User: How does this minibinder sit on its target, a DUF1885 domain-containing protein from Bacillales?

Target: MNRSIFVKLVKGSKQSEISLQQVKDLLHKYIEIFNKDGEQFDWDGYHNAVFPYNLEIKKEDDTEYLYLNAKDPLYNYILIGVGTEGDSSFIQIVIPDEDHCTIGDRQKAVEFARYLGKQLKAEVKLFNDRVMYFNPRK

Starting design: SAAEALIAVLREYRRRGQEIVAAAKAAGGSASSGGGVSDPALRRRLRREIDELERDLEEAARRNEDELDLDEEAQIAFFRVFNLIRYLRALV

In silico complex, binder last:
Amino acid sequence: MNRSIFVKLVKGSKQSEISLQQVKDLLHKYIEIFNKDGEQFDWDGYHNAVFPYNLEIKKEDDTEYLYLNAKDPLYNYILIGVGTEGDSSFIQIVIPDEDHCTIGDRQKAVEFARYLGKQLKAEVKLFNDRVMYFNPRK
Amino acid sequence: SAAEALIAVLREYRRRGQEIVAAAKAAGGSASSGGGVSDPALRRRLRREIDELERDLEEAARRNEDELDLDEEAQIAFFRVFNLIRYLRALV
């Protein structure tokens, strides 16, 4: 089973390169957007349903990545990194292997990928290899 | 359109979820301590309603996969219901 979603910056995307800090900033914006329901309706604790992770920056060898460590036992973790392939920059979102993956992690990974893809006008290659296009191509 | 029809259904699911939030809170529910509805019969009824809502959401998602993959408004509406269901399970 494919464990990664790729958010690829292409011609027509909002920008040509992406840093890990920019990805972190976009995730904070995601949290702000979806927490508005909890604020509007005074749903105390709703923020944990929106983002059930503690976000940490980790470094392995010379590579930094975001480690989204679950706060809720119905989730496990998500890893988010950035990279390049040829001249193209991408974001890679990784869920746990099949023995440790939760439905929650999978769904949040897809949600993060779609959000990032929309914000960056990128191409998103999902777990099933389907591609979502958020960039103006014509 | 198919996306507009899906969005309307998802907004109705959101309204159903909001009613469950109100009922759970009236019964003493709290997300802070991992469940707060103490009356076992009421808790079972609320959990059944949450289960039904989640099943309906999953069915709608299965039947409308293309719309969910491609329509931003449908995606947002879906994840609003999804997040609400997770919140409901914490309340009860």

Advisor: Binder helix 3 lies across target F34, W43, Y46 and the Q107 to K118 stretch. Helix 1 meets target D37 and W43, and helix 2 reaches target R114 and R130. All structures and binding effects here are computed and await experimental confirmation.

Each round mutates the parent, the best binder so far. In every contact, the binder residue comes first and its target partners follow.

User: Binder Y87 rests against target W43, G45 and Y46 and hydrogen-bonds to D44's backbone. Is Y87M neutral for binding?

Advisor: No, it is predicted to be detrimental. The pose changes and M87 keeps only W43, probably because methionine lacks the broad ring and hydroxyl.

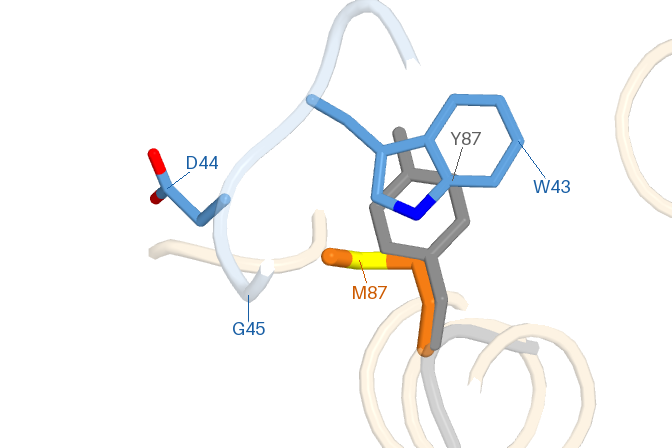
Y87M near target W43, D44 and G45, overlaid in the new pose, with the old side chain gray, the new orange and the target blue. Here and below, any dashes link polar atoms that lie close in one sampled model; the text counts only contacts that most of the models share.

User: V21 and L84 touch W43, D69 pairs with R114 and R130, and F79 meets E111 and R114. Would V21R+D69E+F79I+L84I bind more weakly or more strongly?

Advisor: Far more weakly, by prediction. No reliable pose emerges, so contacts cannot identify a culprit.

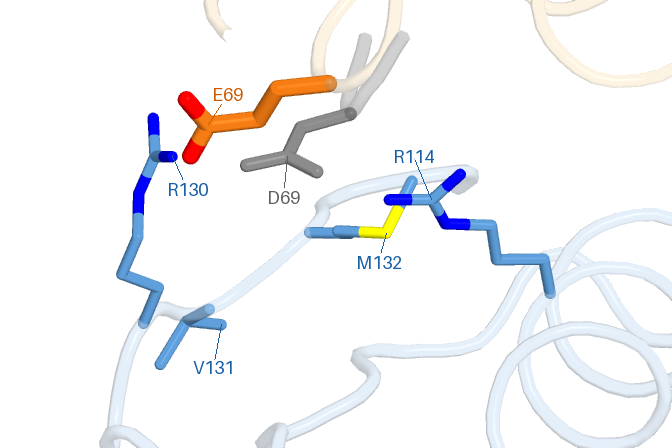
D69E laid onto the earlier pose, near target R114, R130 and M132.

User: With F79I alone, replacing that ring beside E111 and R114, does the binder hold on differently?

Advisor: Yes, it is predicted to hold better, and becomes the parent. I79 settles against Y30 and F34, which likely suit a hydrophobic side chain better than charged neighbours do.

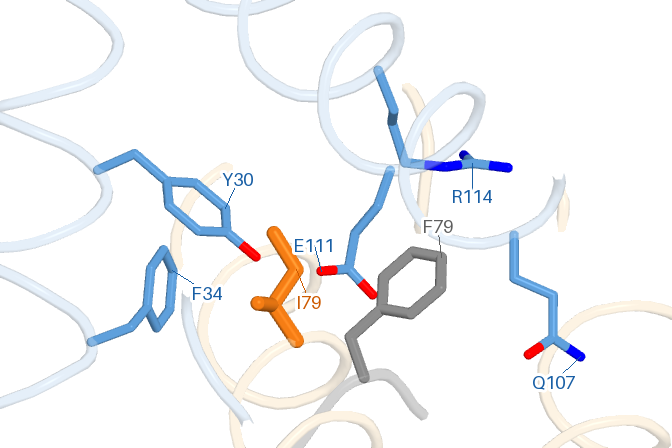
F79I among target Y30, F34, E111 and R114.

User: E65 pairs with R130, E72 grazes K118 and Q119, R80 meets F34 and D37, and R86 meets A49 and E111. Does E65D+E72R+R80A+R86M raise, lower or preserve binding?

Advisor: It lowers predicted binding sharply, leaving no dependable pose. Disturbing the salt bridges of binder E65, R80 and R86 together may be responsible.

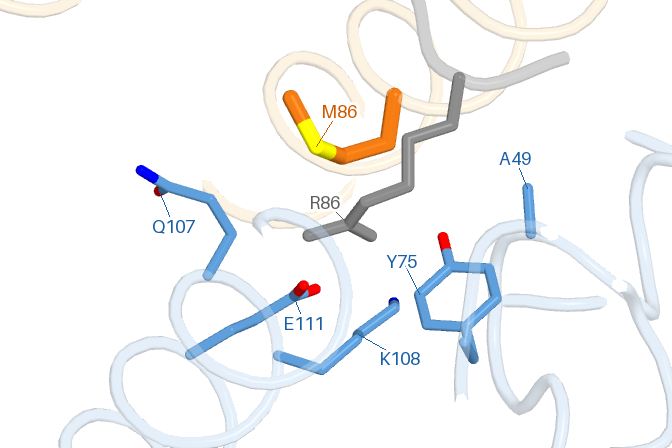
R86M near target A49, K108 and E111.

User: Q18 touches W43, K25 skims D42 to D44, S32 bonds to D44, and Y87 spans W43 to Y46. Does Q18F+K25Y+S32T+Y87H attach better?

Advisor: No, much less well in the prediction, although F18 adds F41 and Y25 and T32 hydrogen-bond to D44. H87 loses G45 and the D44 backbone bond, and I79 loses Y30. Those losses may outweigh the gains.

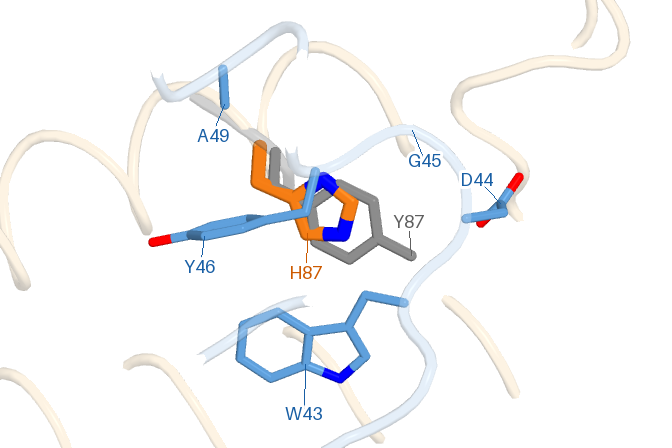
Y87H beside target W43, D44, G45 and Y46.

User: L84 leans on W43. Which word fits L84F, stronger or weaker?

Advisor: Weaker, by a large computed margin. F84 still touches W43, but V21 loses that contact and Y87 loses its D44 bond, suggesting that the ring crowds its neighbours.

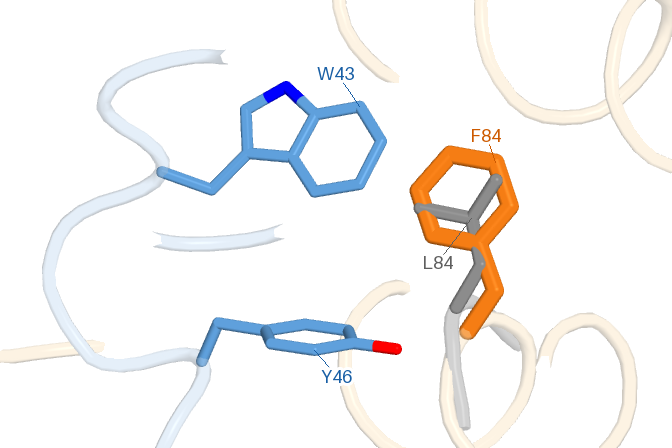
L84F beside target W43 and Y46.

User: L70's backbone hydrogen-bonds to K118. Is L70D neutral?

Advisor: No, it is predicted to be very harmful. D70 only brushes R114 and R130, while I79 loses Y30 and F82 loses Q107. The leucine may help position helix 3.

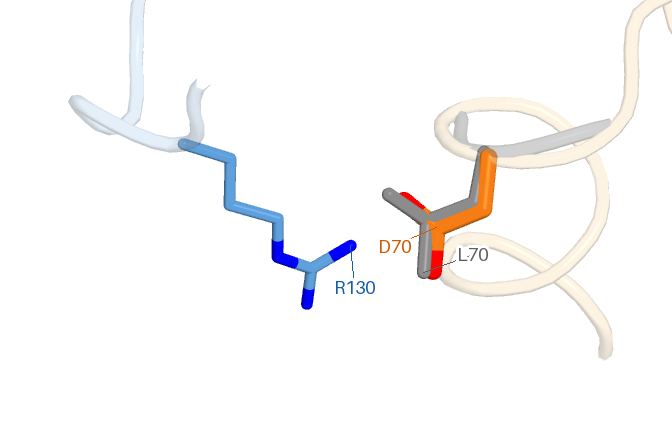
L70D near target R130, overlaid in the new pose.

User: F82 lies against Q107 and E111. Would F82E weaken or strengthen binding?

Advisor: Probably neither; the predictions are roughly equal, so the parent stays. E82 gains a salt bridge to R114, perhaps offset by repulsion from E111.

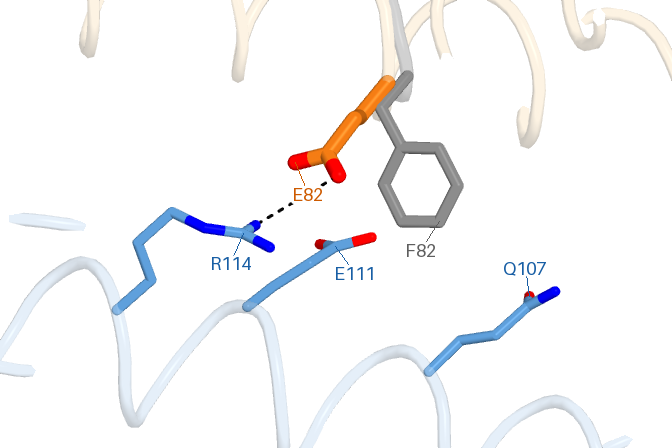
F82E among target Q107, E111 and R114.

User: N83 touches V50 and hydrogen-bonds to K108. Does N83Q change the hold?

Advisor: Yes, the modelled hold is far poorer. Q83 touches F34 and V50 and bonds to Y30 instead of K108, while I79 loses Y30. The longer amide seems to fit badly.

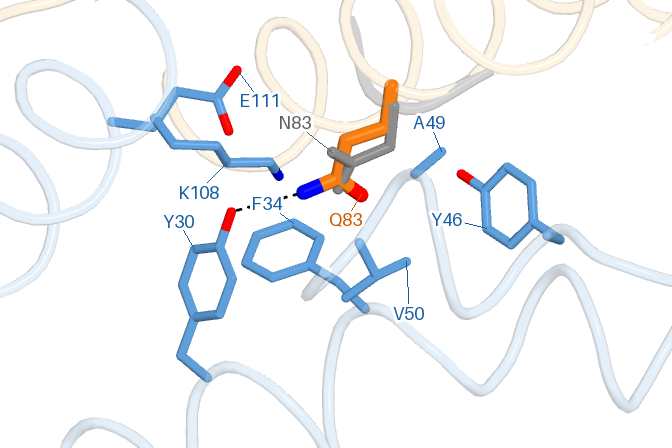
N83Q among target Y30, F34, V50 and K108.

User: Q75 touches R114 and K118, bonding to R114's backbone. What does Q75M do to binding?

Advisor: It preserves predicted binding and is not kept. M75 retains only K118, so that hydrogen bond appears dispensable.

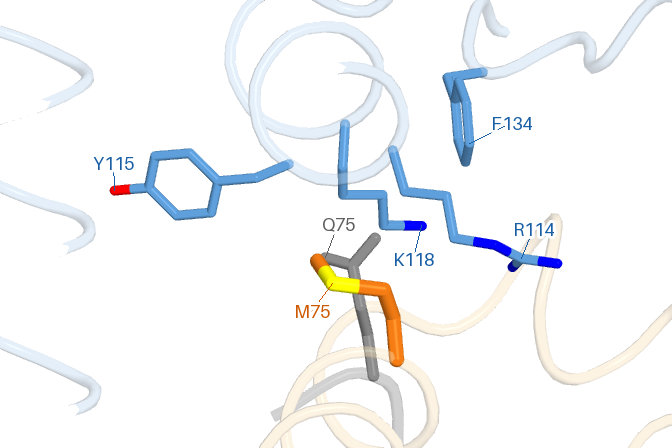
Q75M near target R114, Y115 and K118.

User: Q18 touches W43, Q75 meets R114 and K118, I76 touches F34, and F82 meets Q107 and E111. Does Q18R+Q75F+I76F+F82Y attach better?

Advisor: Yes, it is expected to, and becomes the parent. R18 spans F41 and W43, F75 lies on E111 and R114, F76 reaches F34 and Y115, and Y82 hydrogen-bonds to Q107. Fuller coverage of the target's aromatics may help, though no mutation can be credited alone.

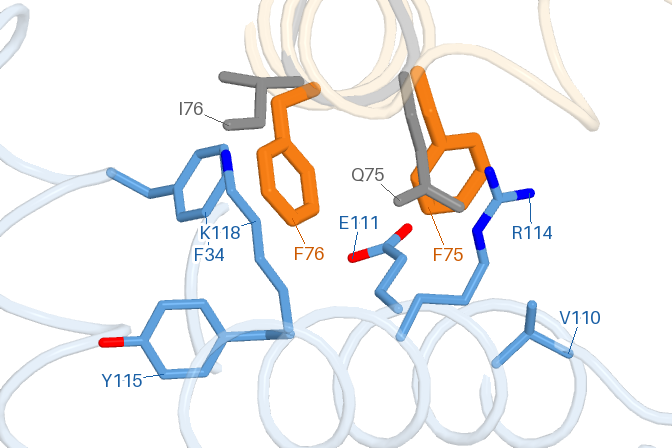
Q75F+I76F near target F34, E111, R114 and Y115, overlaid in the new pose.

User: R18 covers F41 and W43, S32 bonds to D44, L68's backbone bonds to R114, and E72 meets R114, K118 and F134. Is R18P+S32I+L68Y+E72A stronger or weaker?

Advisor: Weaker, as modelled. P18 keeps only W43, I32 touches D44 without bonding, Y68 grazes F134 and A72 grazes K118. Lost polar contacts and a proline within helix 1 could both contribute.

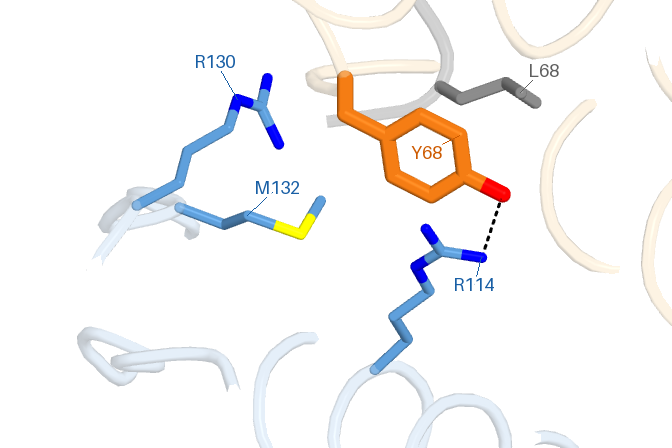
L68Y near target R114, R130 and M132, overlaid in the new pose.

User: Binder G36 sits in a loop without lasting target contact. Is G36R neutral?

Advisor: Yes, it is predicted to be, probably because R36 finds no stable partner either. The parent stays.

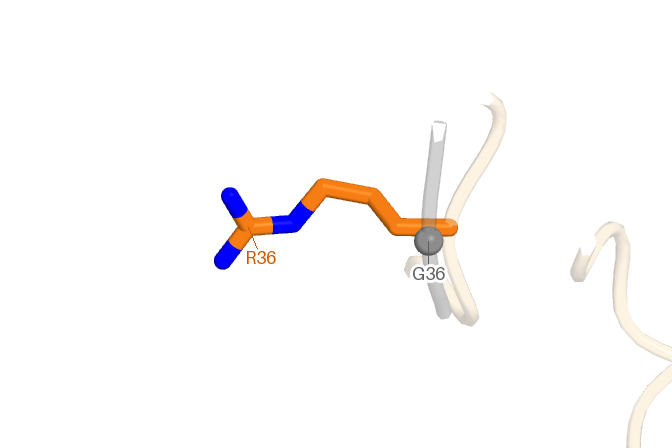
G36R, with no target residue close enough to draw.

User: N83 now touches Y46 and V50 and bonds to K108. Would N83P bind more weakly or more strongly?

Advisor: More weakly, the prediction says. P83 keeps the packing but loses the K108 bond, as Q83 does, which suggests that bond matters. Proline may also strain helix 3.

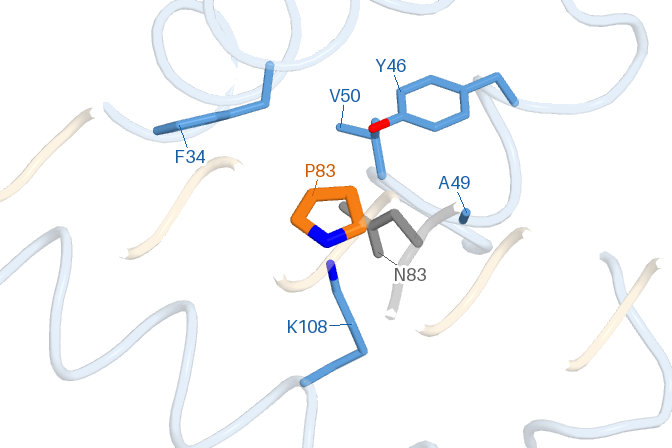
N83P among target Y46, V50 and K108.

User: Y87 still covers W43, G45 and Y46 and bonds to D44. Does Y87N alter the hold?

Advisor: Yes, the computed hold drops greatly, with no trustworthy pose. As with methionine, losing tyrosine's ring and far-reaching hydroxyl is the likely cause.

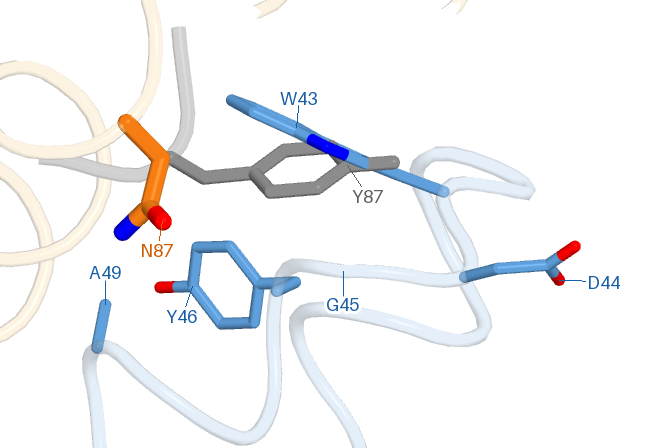
Y87N beside target W43, D44, G45 and Y46.

User: Loop residue S32 hydrogen-bonds to D44. Does S32Q raise, lower or preserve binding?

Advisor: It preserves modelled binding and is not adopted. Q32 merely skims D44 and G45, so the serine's bond seems to add little.

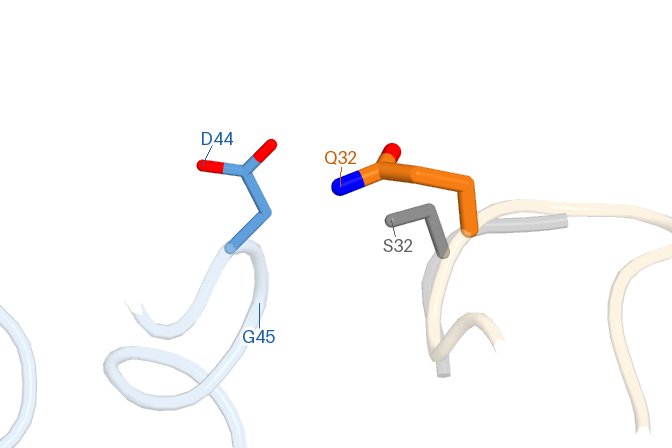
S32Q near target D44 and G45.

User: Binder D71, in the loop before helix 3, has no steady partner. Does D71S attach better?

Advisor: Yes, by prediction, and it becomes the parent. S71 hardly touches K118, but the L68 and D69 backbones gain bonds to K118, and F76 reaches I33. The smaller, uncharged residue may let the turn settle more favorably.

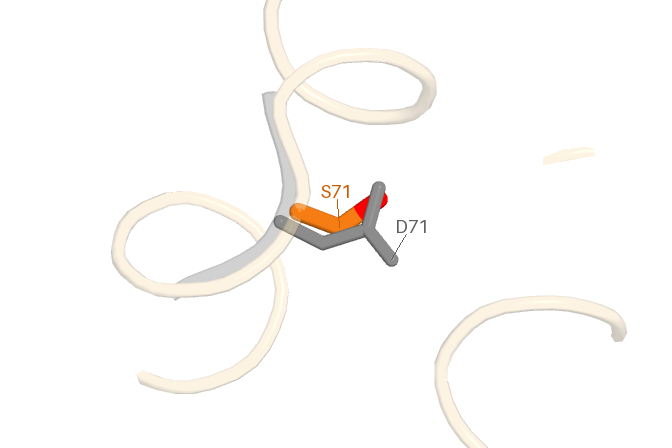
D71S overlaid in the new pose, with no target residue close enough to draw.

User: R14 forms a salt bridge with D37. Is R14M stronger or weaker?

Advisor: Neither; predicted binding is about equal, and the parent stays. M14 only brushes D37, but binder R80 takes up a bridge to it, possibly compensating.

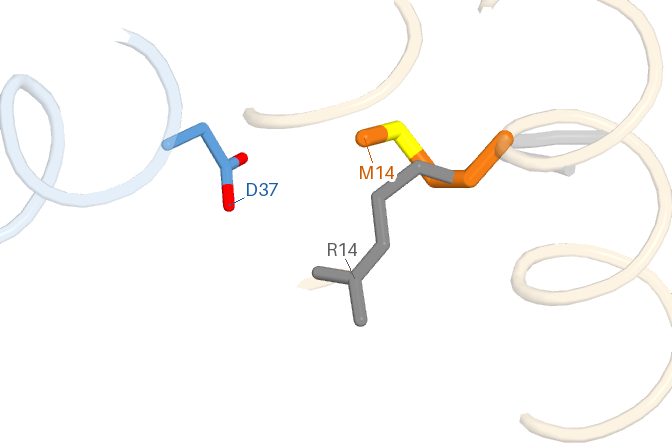
R14M beside target D37.

User: A31 skims D44 and G45, E72 bonds to Q119, F75 covers R114, Y115 and K118, and I79 meets F34 and E111. Is A31G+E72V+F75E+I79V neutral?

Advisor: Yes, as computed, and it is not carried forward. G31 grazes D44, V72 touches K118 and V79 keeps F34. E75 forms salt bridges with R114 and K118, which may balance the lost packing.

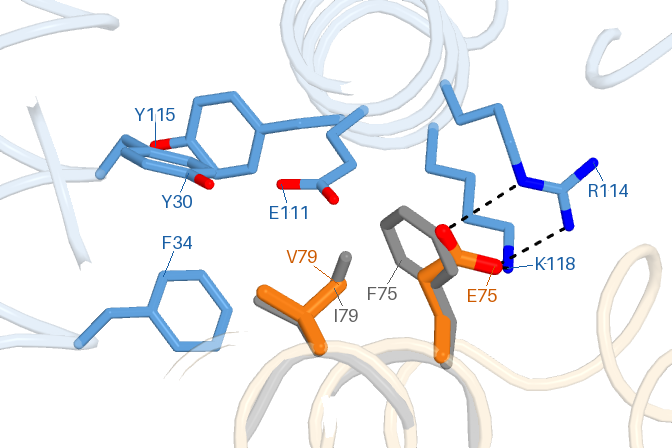
F75E+I79V near target F34, R114, Y115 and K118.

User: Which design comes out best overall?

Advisor: The one carrying Q18R+D71S+Q75F+I76F+F79I+F82Y. It is predicted to bind far better than the start, with a confidently modelled interface.

Final design: SAAEALIAVLREYRRRGREIVAAAKAAGGSASSGGGVSDPALRRRLRREIDELERDLEEAARRNEDELDLSEEAFFAFIRVYNLIRYLRALV

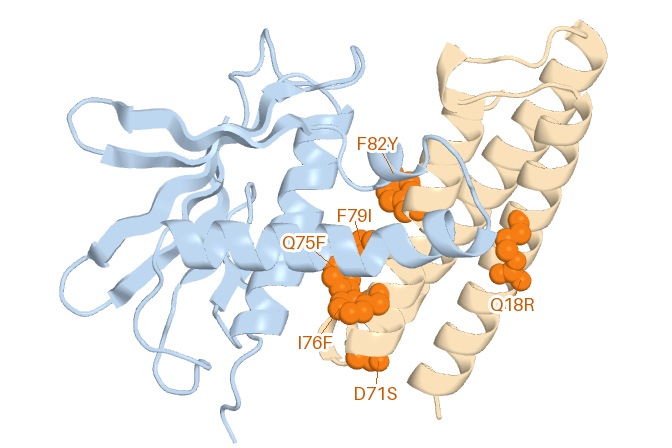
The final complex, target pale blue and binder pale orange, with side chains changed from the start as orange spheres.

User: What does this target want from a binder?

Advisor: The predictions favor an interface carried by binder helix 3: tyrosine at 87 against the target's W43 loop, leucine at 84 beside W43, asparagine at 83 bonding to K108, and a branched aliphatic residue at 79 facing F34. Binder R18, F75, F76 and Y82 are favored as a group. Serine at 71 appears to help the neighbouring backbone engage target K118, while binder D69 pairs with R114 and R130.

Binder positions 14, 32, 36, 75 and 82 tolerate the single mutations tried. The predictions argue against replacing binder Y87, adding a ring at 84, putting glutamine or proline at 83, placing aspartate at 70, or changing several salt-bridging residues at once.